# Designing a minibinder for a bacterial exonuclease domain-containing protein

Target sequence: MSFDPRRQQVVEQALQWINEKPVFLDTETTGLDKNAEIIEIAVIDQDGSTLFESFVRPYRPIPPDLTAIHQIENSMVKNAPTFPVVWASLRSLILDRKVAVYNAEFDLRMMRQSYEVYKLPWKERLSTFDVMKLYAAYRGQWDQARRAYRFFKLEEAGQSMNIPLPNSHRAADDARLTRALLYKIAGLNY

Starting binder: MTYEELADALEDPDLTPEQRAARLAQYERDNPAFFRWFIEQGGEVHRRFLYERLDAAVRGEAGPAALKALRRMLASLEEIFRLSQ

The predicted pose of the binder on its target:
């Protein structure tokens, strides 16, 4: 692999993030828009172990076309708690940690939307590392239309880095893939 | 009885499961509005989610990390309740 000062800066950033001992968070949602809600959430510790994993019962039923993508049916979440209750059991595990996420803005928005649909104020301030932006800079492919480095789907990033972990659209698997990607960018074993 | 007093009892190694169960029962009696609200939000699902954790603690089957998490969960749930009133 050719030496590239820009890529080396990204590698050093990845090492710094790892040294801060982050957790890795992923969600699955009912969609992408302002009405979307979390239906699964997982948090993986820096050592790859599961700190938290739960289905979430959405306020609105899951649309059938989304079930085909993530394989999460309404029957799987009907016996799950609502997001405010899931958050109550989760928050103490992550509020004092850096939280690495693949596309952090999306998951933070989903957490806020899933809380506020119950007319509760979302006042949490998570300290996040966005692995999608880090990987985009690692690849360094400028996208003129967006005036930013090209973003890659998590599956594409994992495949390009020869990471054999599944991208199953289940939250714990995807959080583990995000963790592996961060470590691989840093040149470390995961 | 406050959630802190309940959590102290669940964490007390000198109490028996029967004594912890009695403390949980007292907490339930002292906080009827919280429990009504909690059930209204998610019915039996919410009850099961909370009580699988509480009952494990009553039976002495929860380790120190789980007991600490349960205390924080109770604090968070009561705060959510207060904000929803």

All structures and binding changes described here are computed predictions, unconfirmed by measurement.

## Helix 5 and its neighbours

Q: How does the starting binder respond to Arg72→Gly with Leu77→Glu, both in helix 5?

A: With a large predicted loss. Arg72 lies against target Ser92 and Leu77 against target Val85 and Ala88, but the variant cannot be placed reliably. Removing one side chain and putting charge on a nonpolar patch could each be costly.

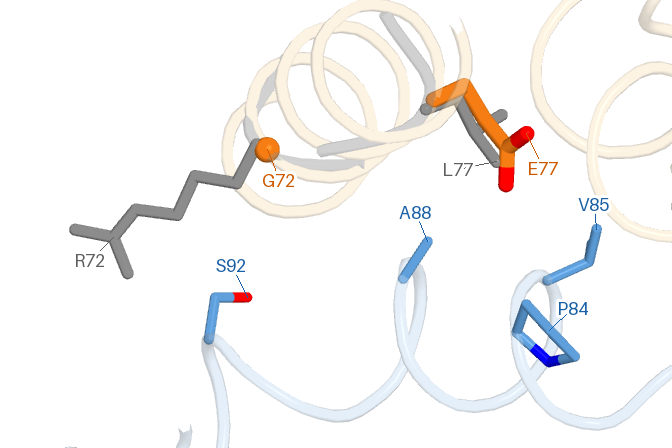
Leu77→Glu and Arg72→Gly overlaid on the earlier pose near target Val85, Ala88 and Ser92, with old side chains gray, new ones orange and target residues blue. Throughout, dashed lines are the polar contacts of just the one model drawn; the discussion ignores those that don't recur across predictions.

Q: What about Met73→Thr with Ile80→Glu in the same helix?

A: This ranks far worse. Met73 originally covers target Ala88 and Ser89, and Ile80 meets target Pro84 and Leu120. The new pose is uncertain, but shorter or charged replacements probably weaken this hydrophobic face.

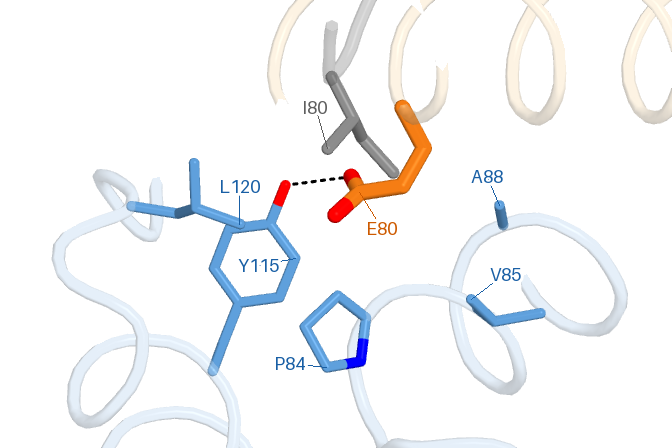
Ile80→Glu beside target Pro84, Tyr115 and Leu120.

Q: What does Ser76→Glu do alone?

A: It is expected to reduce affinity. Ser76 rests on target Ala88 and hydrogen-bonds to target Arg91. Glutamate could in principle pair with that arginine, but no dependable pose emerges; it may be too large.

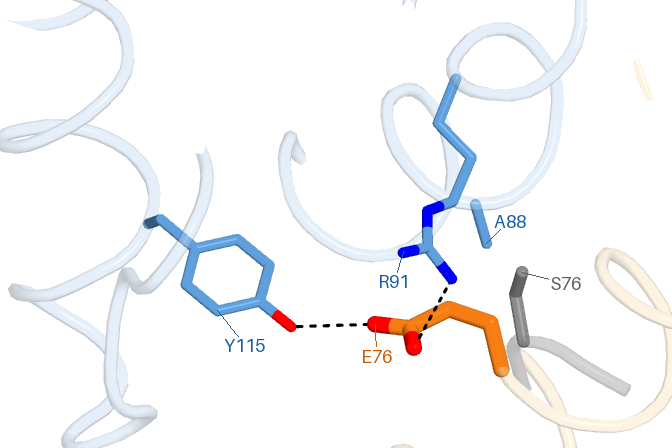
Ser76→Glu with target Ala88, Arg91 and Tyr115.

Q: How does Gly42→Arg in helix 3 fare with Arg72→Met?

A: It ranks worse, with an unresolved pose. Gly42 grazes target Arg57, so arginine there might meet repulsion, while methionine removes the charge beside target Ser92. Neither effect is isolated.

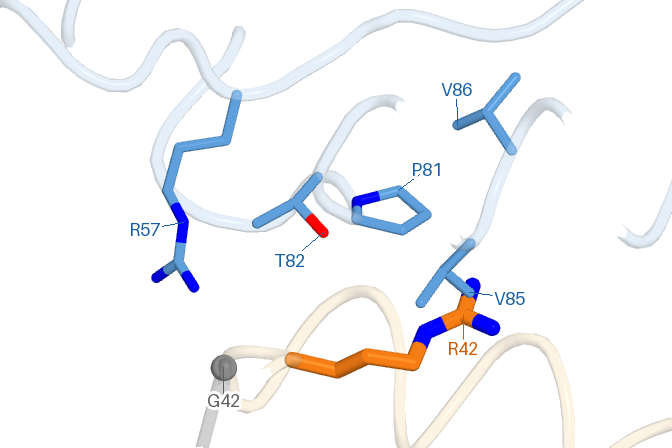
Gly42→Arg overlaid on the earlier pose near target Arg57, Pro81 and Thr82.

## Across helices 3, 4 and 5

Q: What follows from Tyr51→Arg in helix 4?

A: A predicted gain, making this variant the current lead. Neither side chain contacts the target steadily, so the effect seems indirect. The pose shifts: binder Trp37 and Gln41 replace Phe38 on target Val85, Val45 leaves target Asn79 and Ala80, and Gly43 forms a backbone hydrogen bond with Asn79.

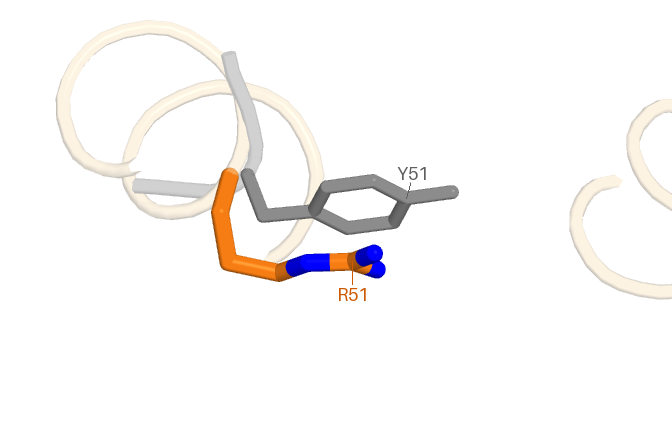
Tyr51→Arg, with the old binder overlaid on the new pose and no target residue close enough to draw.

Q: How does Leu83→Gln in helix 5 compare with the current lead?

A: It ranks worse. Both side chains touch target Leu120, but a polar amide is probably a poorer partner for that hydrocarbon surface.

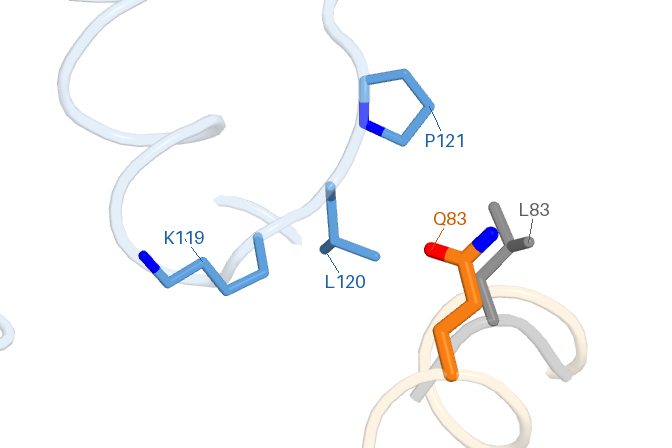
Leu83→Gln beside target Lys119, Leu120 and Pro121.

Q: What happens with Gln41→Arg in helix 3 and Leu77→Tyr?

A: The pair is expected to reduce affinity. Position 41 trades its backbone bond to target Arg57 and contact with Val85 for a backbone bond with Thr82. Tyr77 keeps target Ala88 and hydrogen-bonds to Ser89, but also leaves Val85. Binder Gly43 loses its bond to target Asn79. The new bonds may not repay these losses.

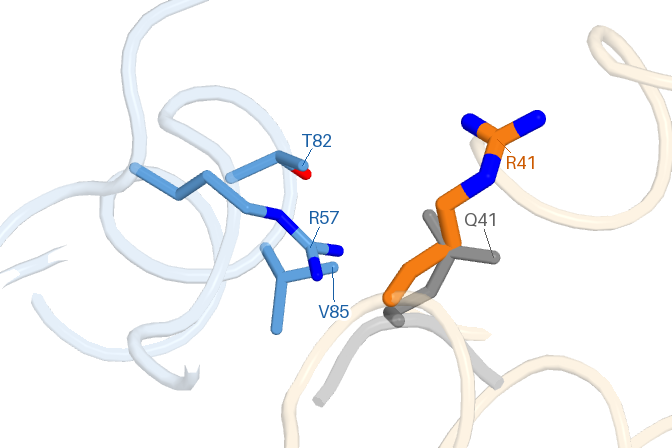
Gln41→Arg with target Arg57, Thr82 and Val85.

Q: And Trp37→Arg in helix 3 with Met73→Tyr?

A: The predicted loss is large. Tyr73 extends methionine's contact with target Ser89 to Ala88 and Ser92, and hydrogen-bonds to Ser89. However, Arg37 gives up tryptophan's hold on target Val85, and binder Gln41 leaves it too. Uncovering that valine may contribute, though neither edit is tested alone.

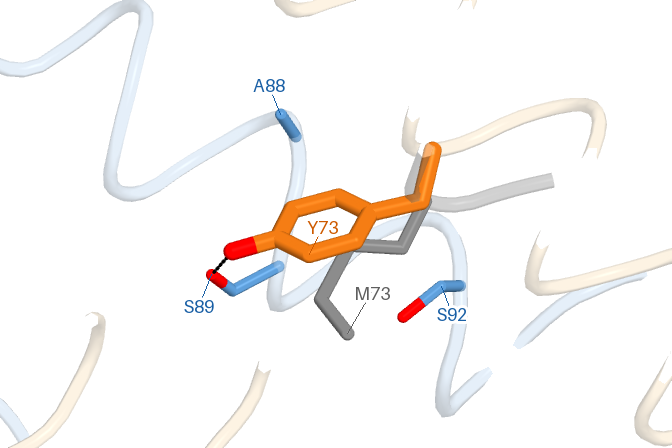
Met73→Tyr beside target Ala88, Ser89 and Ser92.

Q: What is the effect of Ser76→Thr?

A: It ranks far worse. Serine sits against target Ala88, whereas the threonine variant has no trustworthy pose. Together with the glutamate result, this suggests little room here; threonine's branching is also awkward in a helix.

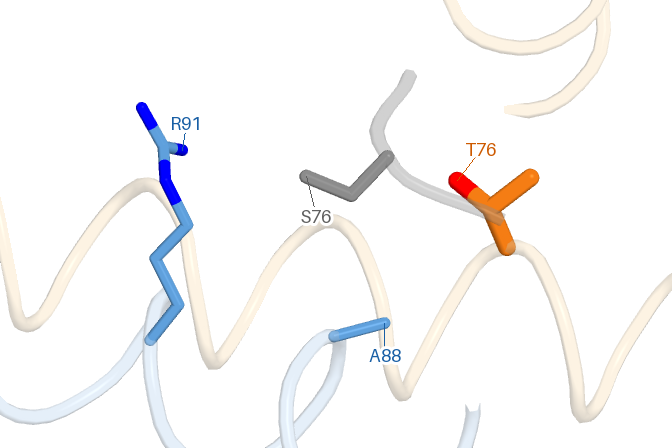
Ser76→Thr overlaid on the earlier pose near target Ala88 and Arg91.

## The helix 3–4 junction and helix 4

Q: How does Gly42→Ala perform with Val45→Thr?

A: The pair is expected to enhance affinity and joins Arg51 in the current lead. Gly42 skims target Arg57 and Asn79 through Pro81; alanine lightly touches Ala80, Pro81 and Val85. Position 45 has no steady contact before or after. Binder Gln41 gains a backbone bond with target Thr82, while Gly43 loses its bond with Asn79. The junction may settle more favorably, but credit cannot be divided.

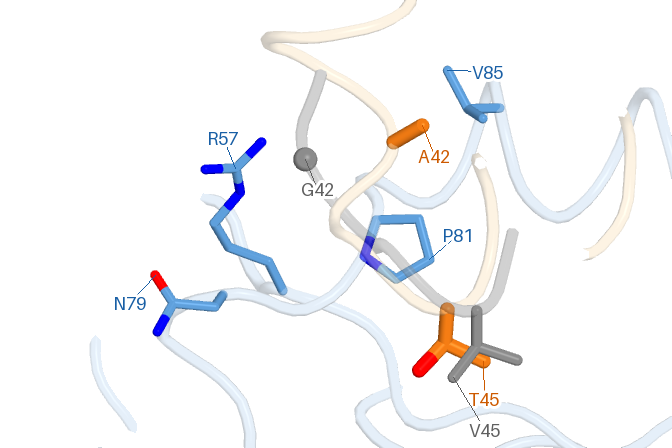
Gly42→Ala and Val45→Thr near target Arg57, Asn79, Pro81 and Val85.

Q: What does Glu52→Gln in binder helix 4 do?

A: It gives a large predicted loss. Glu52 has no lasting target contact and the variant's placement is uncertain, so contacts do not explain this.

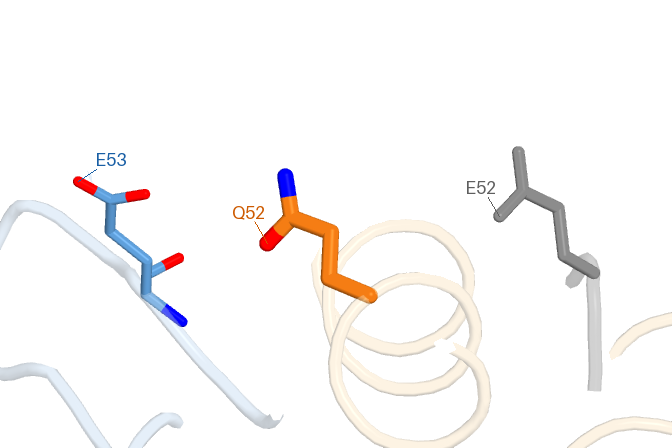
Glu52→Gln overlaid on the earlier pose near target Glu53.

Q: How about Phe49→Gln in that helix?

A: It ranks worse. Phenylalanine lies against target Phe52 and Ser89, and glutamine holds neither. Binder His46 also slips off target Val85 and Ser89. The ring probably supplies nonpolar packing that an amide cannot.

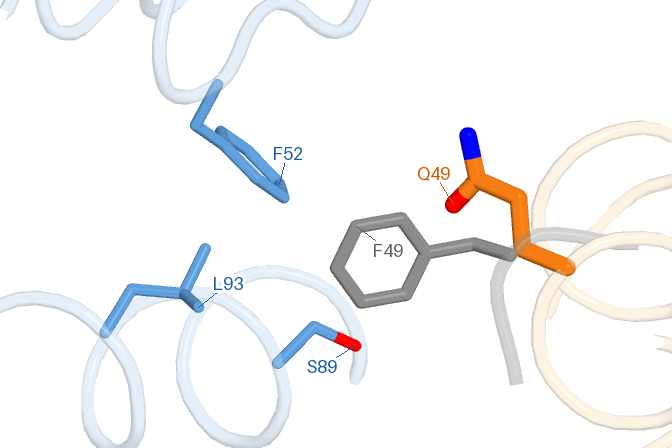
Phe49→Gln with target Phe52, Ser89 and Leu93.

## The scaffold and the contact face

Q: What comes of Ala9→Asp in helix 1?

A: It is expected to reduce affinity sharply and leaves the pose in doubt. Ala9 makes no steady target contact; aspartate, a poor helix former, might disturb the binder's fold.

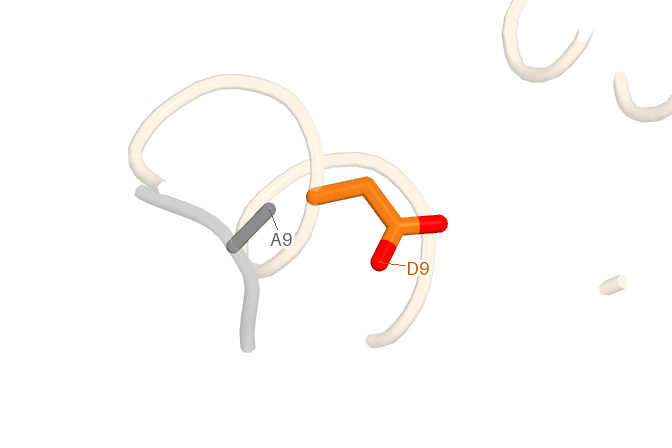
Ala9→Asp overlaid on the earlier pose, with no target residue close enough to draw.

Q: How do Phe38→Ala in helix 3 and Ala69→Arg in helix 5 fare together?

A: They rank far worse, without a reliable pose. Phe38 only brushes target Val85, and Ala69 sits against target Ser92. Lost packing within the binder or crowding at Ser92 could be responsible.

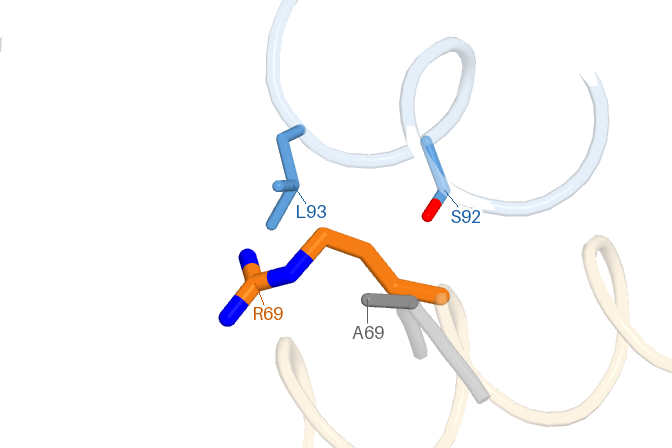
Ala69→Arg beside target Ser92 and Leu93.

Q: What happens with Arg72→Lys?

A: A large predicted loss follows. Arg72 lies on target Ser92 and forms a salt bridge with target Asp96; the lysine variant's pose is unclear. Charge alone seems insufficient, so arginine's reach and flat guanidinium group may matter.

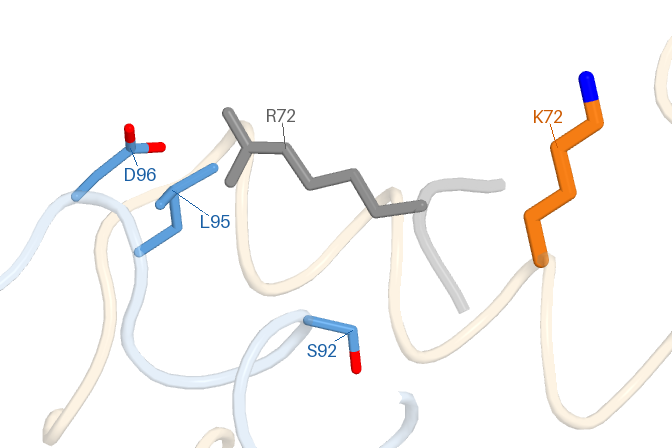
Arg72→Lys overlaid on the earlier pose near target Ser92, Leu95 and Asp96.

Q: What about Ile39→Ala in helix 3 with His46→Gly in helix 4?

A: This brings a large predicted gain, and both edits enter the current lead. Position 39 has no steady target contact either way. His46 touches target Phe52, Pro81, Val85 and Ser89, hydrogen-bonding to the last, while glycine merely grazes Pro81. Binder Trp37 also leaves Val85. However, binder Glu44 and Thr45 gain backbone bonds with target Asn79, and Gln41 adds a bond to target Thr82. Less bulk may let the backbones approach, although neither edit is isolated.

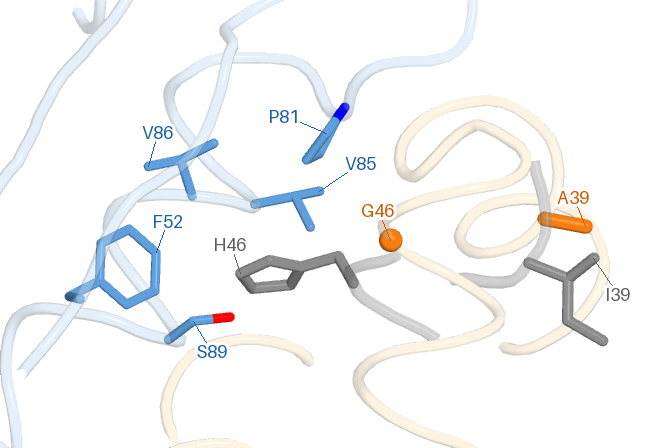
His46→Gly and Ile39→Ala with target Phe52, Pro81, Val85 and Ser89.

Q: How does Ala42→Arg with Phe49→Val compare?

A: It ranks far worse, and its pose is unresolved. Ala42 lightly touches target Arg57, Val85 and the loop around Pro81, where arginine may crowd or repel. Valine also removes the ring that meets target Phe52 and Ser89.

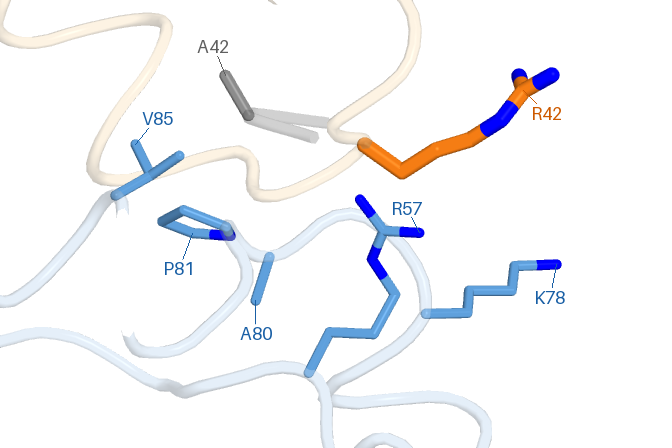
Ala42→Arg overlaid on the earlier pose near target Arg57, Ala80, Pro81 and Val85.

Q: What results from Phe49→Tyr with Ile80→Phe?

A: A predicted loss. Tyr49 retains target Phe52 and Ser89, and Phe80 adds target Val85 to isoleucine's contacts with Pro84 and Leu120. Binder Leu83, however, leaves target Pro121. Extra bulk may displace the helix end, or the added hydroxyl may be unfavorable.

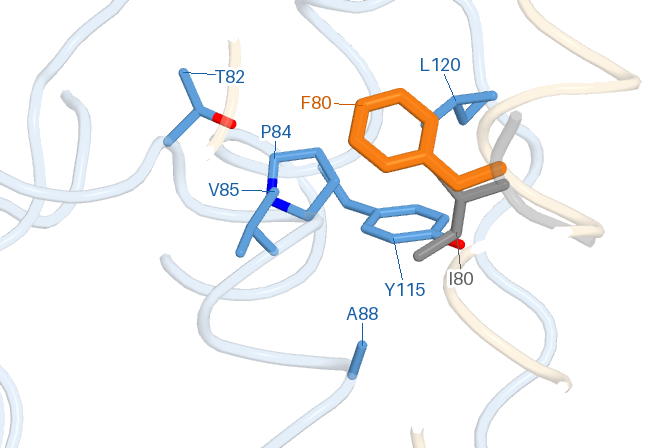
Ile80→Phe among target Pro84, Val85 and Leu120.

## What this target wants

The best design carries Ile39→Ala, Gly42→Ala, Val45→Thr, His46→Gly and Tyr51→Arg. It ranks far better than the start, with a confidently modelled interface.

Final binder: MTYEELADALEDPDLTPEQRAARLAQYERDNPAFFRWFAEQAGETGRRFLRERLDAAVRGEAGPAALKALRRMLASLEEIFRLSQ

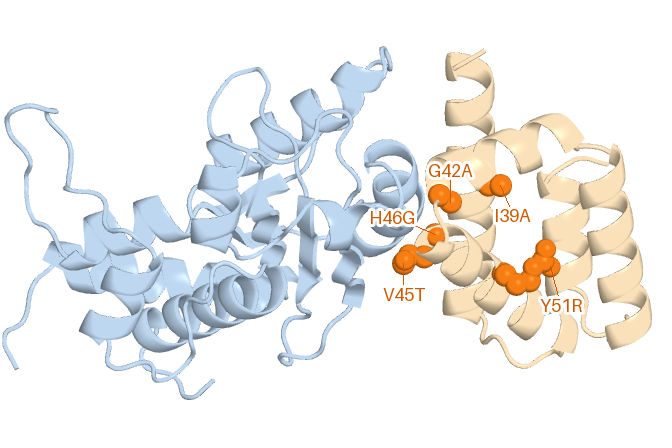
The final complex, with the target pale blue, the binder pale orange and changed side chains as orange spheres.

The predictions favor a binder backbone lying close to the target's loops. Binder Glu44 and Thr45 hydrogen-bond with target Asn79, Gln41 bonds with target Thr82 and Arg57, and Glu40 forms a salt bridge with Arg57. Small residues at binder positions 39, 42 and 46 accompany this fit, though they are tested only in pairs.

They also favor nonpolar packing: binder Phe49 on target Phe52 and Ser89, Met73 on Ser89, Leu77 on Val85 and Ala88, Ile80 on Pro84 and Leu120, and Leu83 on Pro121. Binder position 76 appears to need a small serine against target Ala88, and position 72 an arginine reaching target Asp96. Away from steady contact, Ala9, Arg51 and Glu52 are favored.

The predictions argue against polar replacements on the nonpolar face, larger residues at binder position 76 and lysine at 72. Less certainly, since these edits come in pairs, they disfavor arginine at 42 and aromatic rings at 73, 77 or 80.